# Designing a minibinder for ATP synthase subunit delta

The target is ATP synthase subunit delta from Bacillota.

Target sequence: MAARELLSARYAQALFALSRDQRLVDKVQADLDEFANLLETTELPKLFLHPNVQRDVKKALVDKVGVGFSALTLDFFKLLIDKRREAAAKGIIRLYKGLASAERGEVYASVVSARKLASKEATELSARLGGGNKKVLIDERVETSLLGGMIVRVGNKIYDGSVAGRLSRLKHHLTQAQVRITEVKDIAP

Starting binder sequence: METTEELREKAISFALKEFNKGKKDGKPLSNIEILEILIELYDGEDNEEYFKMKIKKFEEYFK

Co-folded model of the target and the binder:
């Protein structure tokens, strides 16, 4: 777990705590989803993430693209700009969605795989992540450059089945132990 | 460990409770000010004295 992932978790936790206090959890989530979509489908990242664009210009951009956003969402992105944490926005959004899902008694998992999961594989993954009694939301993305296996993210935990997982696929429990040891080392409190 | 996490949660709950009361001098905290405090509390060192110091500073801010 990289130090940047831990920093992103703190920002997501702070935003979620305040959103919950203001009863804006769902509204902020919708705003973050829209911003993430703009980051993926438009020229927004060329300005928002550009190191030479002045902070005031980035804040005006946020106000423009976020016309329907809550004040909390707008202020959060302006805070990221002030702290020079724009690059963490996608990670923070993913972590926020995990926190919101947990509030609803759900498990949110982001899965990157070399090819689309067969329905049997997706069912088995959901059963493992949910323990048989929690609704599991899987956000799947296919990345052919991964060559093989999958990477599963749940909150701050990463289950990387690409390299080490090939040796452990026939012995499921050994792969889980390796990933957990790494995550425990990287997780503060 | 859970003691440290429990202290962090208590500090966060206390801070949010005080935020909802607003400042006695009539100036409410901005979302950015609140977020910065919350980020510090989540980023805090794993020790009791750190969280106690933060709570004390917060209490003085609302006086």
């Amino acid at each position: 777990m990289a130090a940047r992932e831990l920093l992103s978790a703190r920002y997501a936790q702070a935003l979620f705590a305040l959103s919950r206090d203001q009863r804006l959890v769902d509204k902020v989530q919708a705003d973050l989803d829209e911003f993430a979509n703009l980051l993926e489908t438009t020229e927004l990242p060329k300005l928002f993430l550009h190191p030479n664009v002045q902070r005031d210009v980035k804040k005006a951009l946020v106000d423009k693209v976020g016309v329907g956003f809550s004040a909390l969402t707008l202020d959060f992105f302006k805070l990221l700009i002030d702290k020079r944490r724009e690059a963490a926005a996608k990670g923070i959004i993913r972590l926020y969605k995990g926190l919101a899902s947990a509030e609803r008694g759900e498990v949110y998992a982001s899965v990157v795989s070399a090819r689309k999961l067969a329905s049997k594989e997706a069912t088995e993954l959901s059963a493992r992540l949910g323990g048989g009694n929690k609704k599991v939301l899987i956000d799947e993305r296919v990345e052919t450059s991964l060559l093989g296996g999958m990477i599963v993210r749940v909150g701050n935990k990463i289950y990387d089945g690409s390299v080490a997982g090939r040796l452990s696929r026939l012995k499921h429990h050994l792969t889980q132990a390796q990933v957990r040891i790494t995550e425990v080392k990287d997780i503060a409190p | 460990m859970e003691t440290t996490e429990e202290l962090r949660e208590k500090a966060i709950s206390f801070a949010l409770k005080e935020f909802n009361k607003g400042k006695k001098d009539g100036k409410p905290l901005s979302n950015i000010e609140i977020l910065e405090i919350l980020i510090e509390l989540y980023d805090g060192e794993d020790n009791e004295e750190y969280f106690k110091m933060k709570i004390k500073k917060f209490e003085e801010y609302f006086k």

All structures and effects on binding described here come from computational prediction, not from experiments.

## Ile32 to Val

What is the predicted effect of replacing the binder's Ile32 with Val?

Result: Neutral; binding is essentially unaltered. Ile32, in the binder's second helix, rests against target Asp75. Valine, one carbon smaller, only grazes Asp75 and Leu79, suggesting that this contact contributes little. The starting design stays.

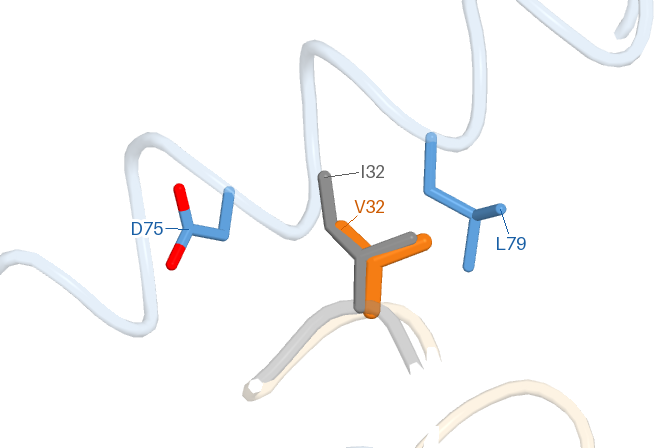
Ile32 to Val near target Asp75 and Leu79, with the old side chain gray, the new one orange and target residues blue. Only one of the repeated predictions is pictured each time, with dashes for its possible hydrogen bonds; the text follows the consensus of the predictions, so the two can differ.

## Leu35 to Asn, Glu36 to Met and Leu38 to Phe

Is the binder worse after these three second-helix replacements?

Result: Yes, it is predicted to bind far worse. Originally, Leu35 lies against target Ala14, Leu18, Phe76 and Leu79, Leu38 meets Ala14 and Leu18, and Glu36 pairs with Lys83. The variant cannot be placed reliably on the target. Polar asparagine and bulky phenylalanine may both suit this hydrophobic patch poorly, but their effects cannot be separated. All three replacements are dropped.

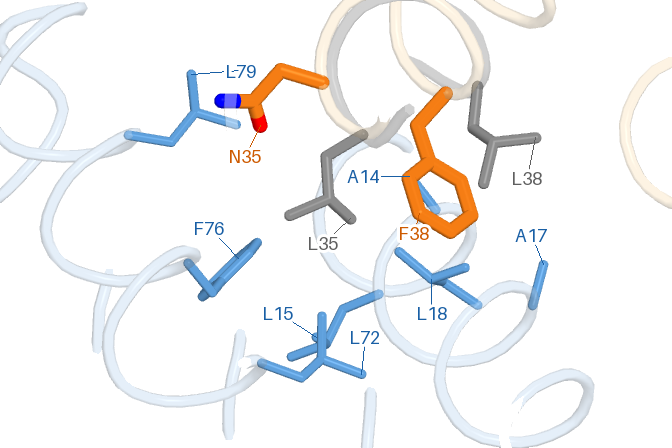
Leu35 to Asn and Leu38 to Phe, overlaid on the earlier pose near target Ala14, Leu18, Phe76 and Leu79.

## Leu16 to His

Does Leu16 to His, in the first helix, tighten or loosen the modelled complex?

Result: It loosens the complex. Leucine leans on target Asp21; histidine keeps that contact and adds a hydrogen bond, while binder Asn31 gains contact with Leu18. These gains do not explain the decline, though partly burying a polar ring may carry a cost. Leu16 stays.

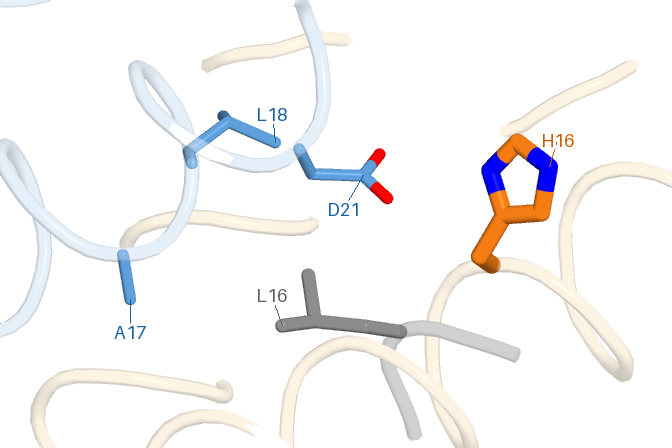
Leu16 to His beside target Ala17, Leu18 and Asp21.

## Ile32 to Arg

Is binding preserved when Ile32 becomes Arg?

Result: Yes, predicted binding is essentially preserved. Arginine trades the contact with target Asp75 for one with Leu79 and a salt bridge to Asp82. It also approaches the target's positively charged Lys59, which may offset the attraction. Ile32 is retained.

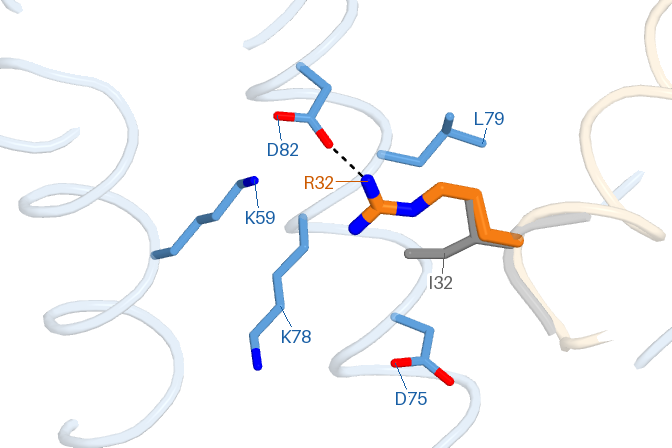
Ile32 to Arg among target Lys59, Asp75, Leu79 and Asp82.

## Arg8 to Val, Tyr42 to Asn and Asp46 to Ile

True or false: these replacements together make the binder weaker.

Result: True, it is predicted to be weaker. Tyr42, ending the second helix, covers target Arg10, Gln13 and Ala14. Asparagine keeps the Arg10 contacts, including a backbone hydrogen bond, and hydrogen-bonds to Gln13, but no longer lies against Gln13 or Ala14. Binder Leu38 loses target Leu18, while binder Leu16 gains Ala17.

Val8, in the first helix, only brushes Gln13, and loop position 46 makes no lasting contact either way. Losing the aromatic ring is a plausible cause, though it is not isolated. None is kept.

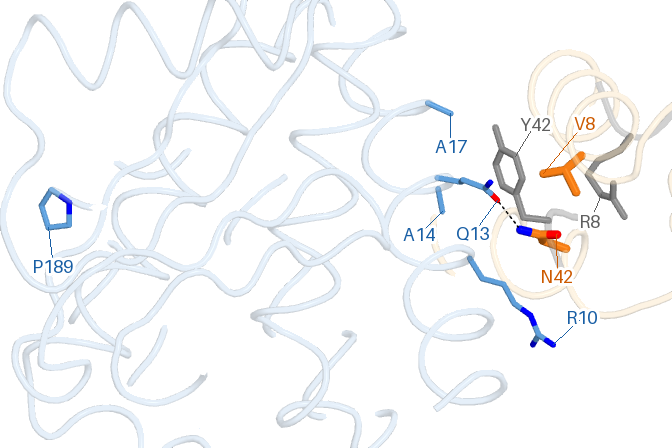
Tyr42 to Asn and Arg8 to Val near target Arg10, Gln13 and Ala14.

## Glu36 to Ala

How would you describe the impact of Glu36 to Ala on binding?

Result: Negligible, according to the prediction. Glutamate touches target Leu79 and forms a salt bridge with Lys83, whereas alanine just skims Leu79. The bridge appears dispensable, perhaps because water competes for exposed charges. Glu36 remains.

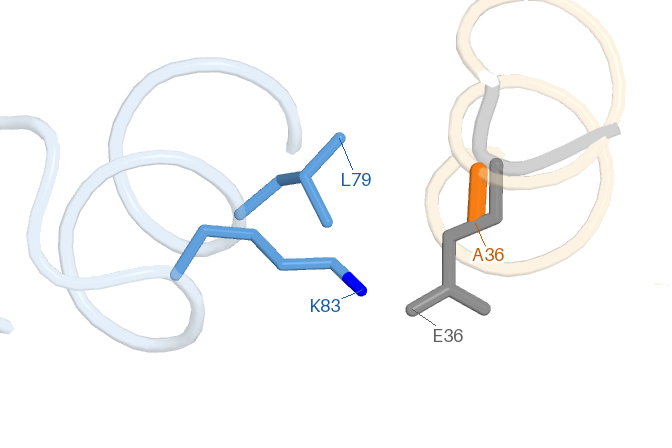
Edit Glu36 to Ala beside target Leu79 and Lys83.

## Asp43 to Val

What does Asp43 to Val, in the loop after the second helix, do to binding?

Result: The computed effect is neutral. Valine still touches target Arg10 but cannot form aspartate's salt bridge with it. This charge pair also seems to add little. The starting design is still the best design so far.

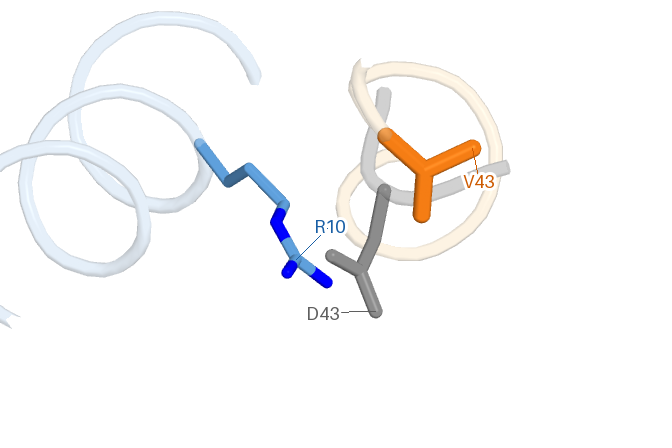
Asp43 to Val next to target Arg10.

## Asn31 to Tyr

Is the binder worse after Asn31 to Tyr, early in the second helix?

Result: No, it is predicted to bind better. Asparagine hydrogen-bonds to target Gln22 and Asp75 and touches Leu72 and Asp75. Tyrosine gives up those bonds but spreads across Leu18, Gln22, Ala71, Leu72 and Asp75. The binder's first helix joins in: Leu16 and Phe19 reach Leu18, and Asn20 hydrogen-bonds to Gln22.

A broad ring probably covers this partly hydrophobic surface better than a small amide can. This becomes the best design so far, and Tyr31 carries forward.

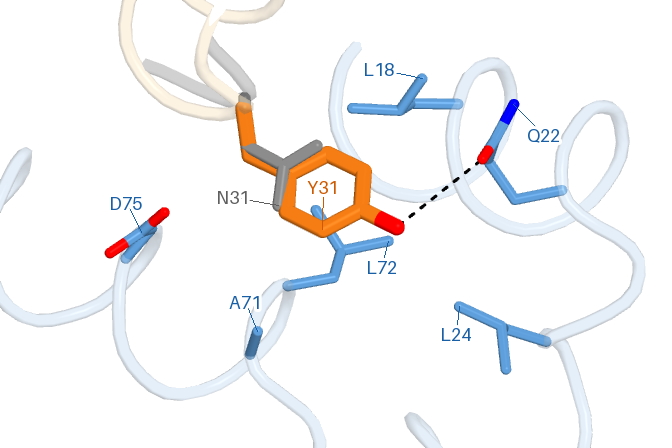
Asn31 to Tyr among target Leu18, Gln22, Ala71, Leu72 and Asp75.

## Ile12 to Val

Does Ile12 to Val, in the first helix, tighten or loosen the modelled complex?

Result: Neither; it holds about as well as the best design so far. Isoleucine has no persistent target contact, and valine only grazes Ala17, so the interface hardly changes. The replacement is not adopted here.

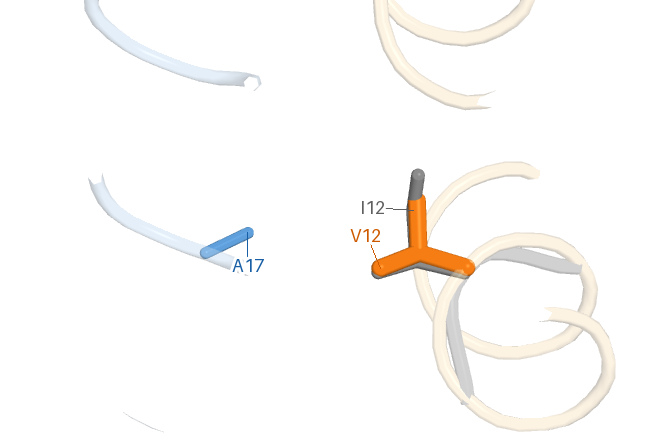
Ile12 to Val near target Ala17.

## Thr4 to Leu, Ile12 to Val and Phe51 to Leu

Is binding preserved when these three replacements are made together?

Result: Preserved and improved, in the prediction. Positions 4 and 51, in the first and third helices, have no stable target contact before or after, and Val12 again just brushes Ala17. Elsewhere, binder Ile39 gains a backbone hydrogen bond to target Arg10.

Val12 alone made little difference, so the benefit presumably involves the other replacements or the combination, perhaps through how the binder's helices settle together. All three carry forward in the new best design so far.

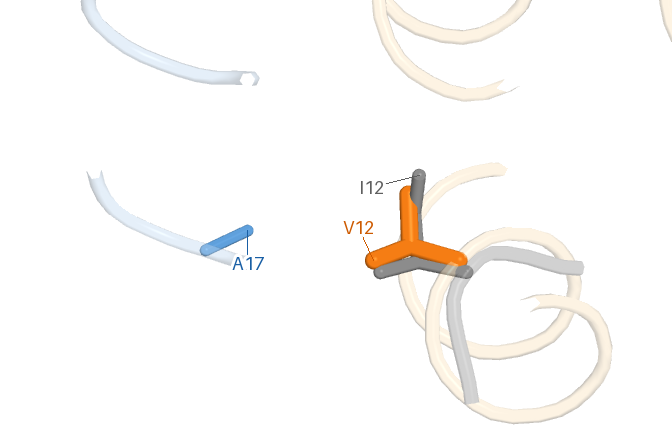
Ile12 to Val, one of the three replacements, near target Ala17.

## Phe19 to Leu

True or false: Phe19 to Leu, in the first helix, makes the binder weaker.

Result: True, the model makes it far weaker. Phenylalanine reaches target Leu18, but leucine has no lasting target contact. Binder Leu16 also loses Leu18, and binder Asn20 and Lys23 lose their hydrogen bonds to Gln22, although Tyr31 gains one. The ring seems to hold this whole stretch of helix against the target. Phe19 stays.

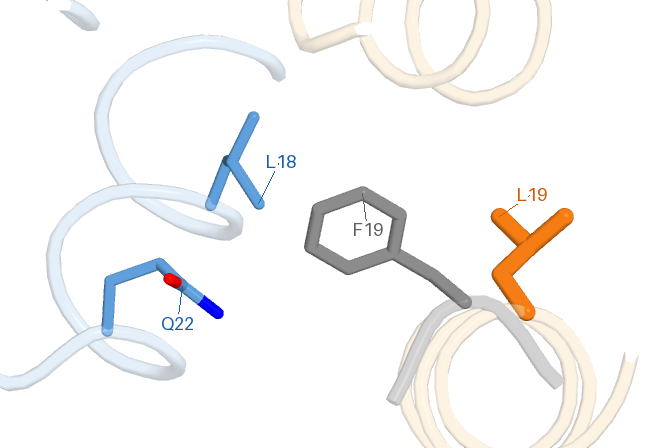
Phe19 to Leu near target Leu18 and Gln22.

## Ile34 to Met

How would you describe the impact of Ile34 to Met, in the second helix?

Result: Negligible, as modelled. Both hydrophobic side chains rest on target Leu18, which probably explains the tolerance. Nearby, binder Tyr31 gains a hydrogen bond to Gln22 and Leu35 reaches Leu72, while Ile32 loses Leu79. Ile34 is retained.

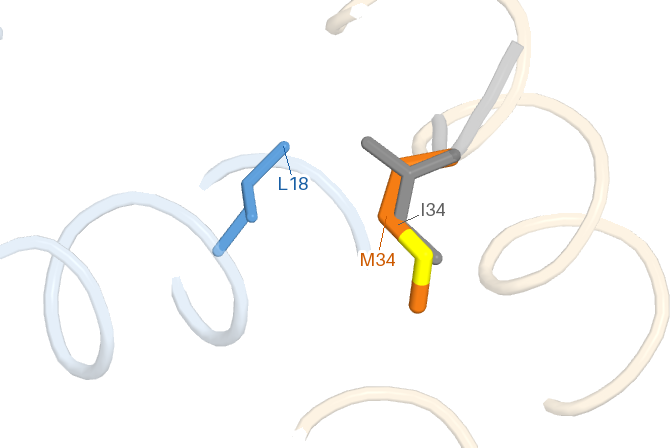
Ile34 to Met against target Leu18.

## Leu16 to Met, Ile39 to Phe and Asp43 to Glu

What effect do these three replacements have on binding?

Result: Unfavourable; predicted binding suffers. Met16 keeps leucine's contacts with target Leu18 and Asp21 and adds Ala17. In the second helix, Phe39 keeps Arg10 and Tyr11 and reaches Leu7, but loses Ala14 and the backbone hydrogen bond to Arg10. Glu43 touches Arg10 without a salt bridge, and binder Glu36 no longer lies against Lys83.

Because Val43 lost the same bridge harmlessly, a poor fit at position 39 is a reasonable but unproven explanation. All three are discarded.

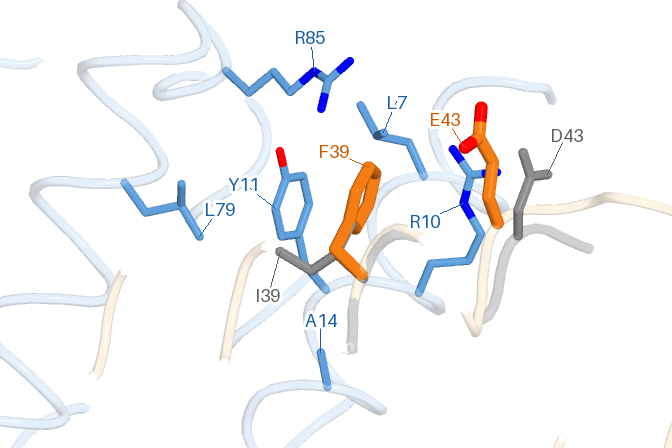
Ile39 to Phe and Asp43 to Glu near target Leu7, Arg10, Tyr11 and Ala14.

## Leu38 to Trp

Is the binder worse after Leu38 to Trp than the best design so far?

Result: Yes, it is expected to bind far worse. Leucine fits against target Ala14 and Leu18; with tryptophan, no dependable bound arrangement emerges. The site probably lacks room for a large ring, which would also fit the earlier variant containing Phe38. Leu38 stays.

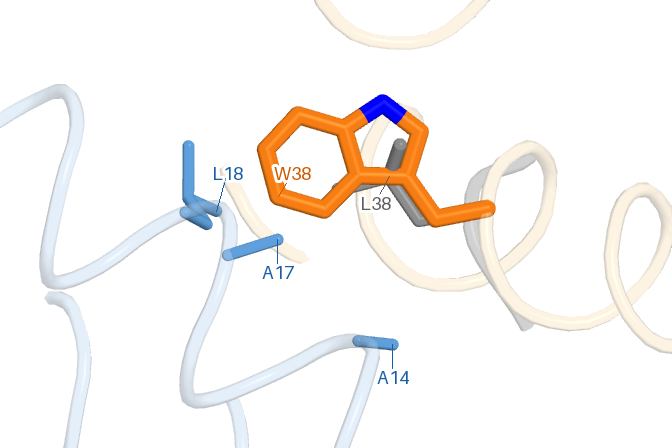
Leu38 to Trp near target Ala14, Ala17 and Leu18.

## Ile39 to Arg, Tyr42 to Gln and Asp43 to Gln

Do these replacements tighten or loosen the modelled complex?

Result: They loosen it greatly. Beforehand, Ile39 and Tyr42 together cover target Arg10, Tyr11, Gln13, Ala14 and Ala17, and Asp43 pairs with Arg10. The variant's position on the target is too uncertain to assign contacts. Lost hydrophobic coverage and a new positive charge near Arg10 could both contribute. None is kept.

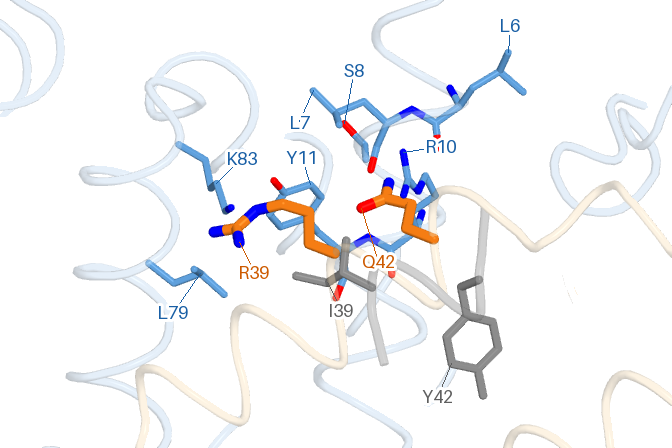
Tyr42 to Gln and Ile39 to Arg, overlaid on the earlier pose near target Arg10, Tyr11 and Leu79.

## What this target wants from a binder

The best design overall combines Thr4 to Leu, Ile12 to Val, Asn31 to Tyr and Phe51 to Leu. It is predicted to bind far better than the starting design, with a confidently modelled interface.

Final binder sequence: METLEELREKAVSFALKEFNKGKKDGKPLSYIEILEILIELYDGEDNEEYLKMKIKKFEEYFK

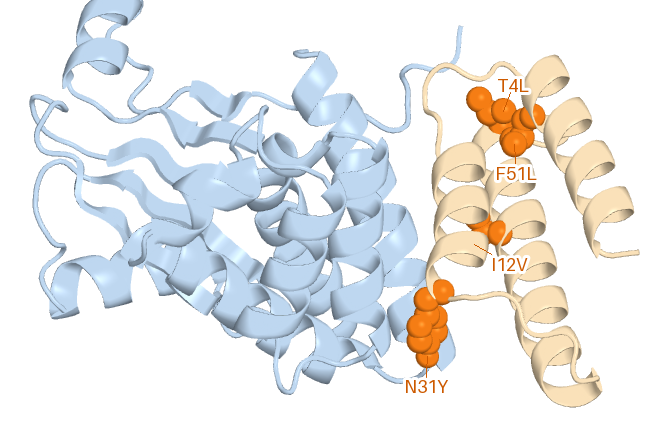
The final complex, with the target pale blue, the binder pale orange and side chains that differ from the start shown as orange spheres.

The predictions favor close hydrophobic coverage of the target's helical surface around Ala14 and Leu18. On the binder, that means aromatic rings at Phe19 and Tyr31, leucine at 16 and 38, and isoleucine or methionine at 34. Leu35, Ile39 and Tyr42 complete the patch and look worth keeping, although they were only changed alongside other residues. Asn20 and Lys23 add hydrogen bonds to target Gln22.

Binder positions 32, 36 and 43 are more forgiving, and their salt bridges bring little predicted benefit. Replacements away from the interface may also help. The predictions argue against shrinking Phe19, putting histidine at 16, crowding position 38, or exchanging the central hydrophobic side chains for polar ones.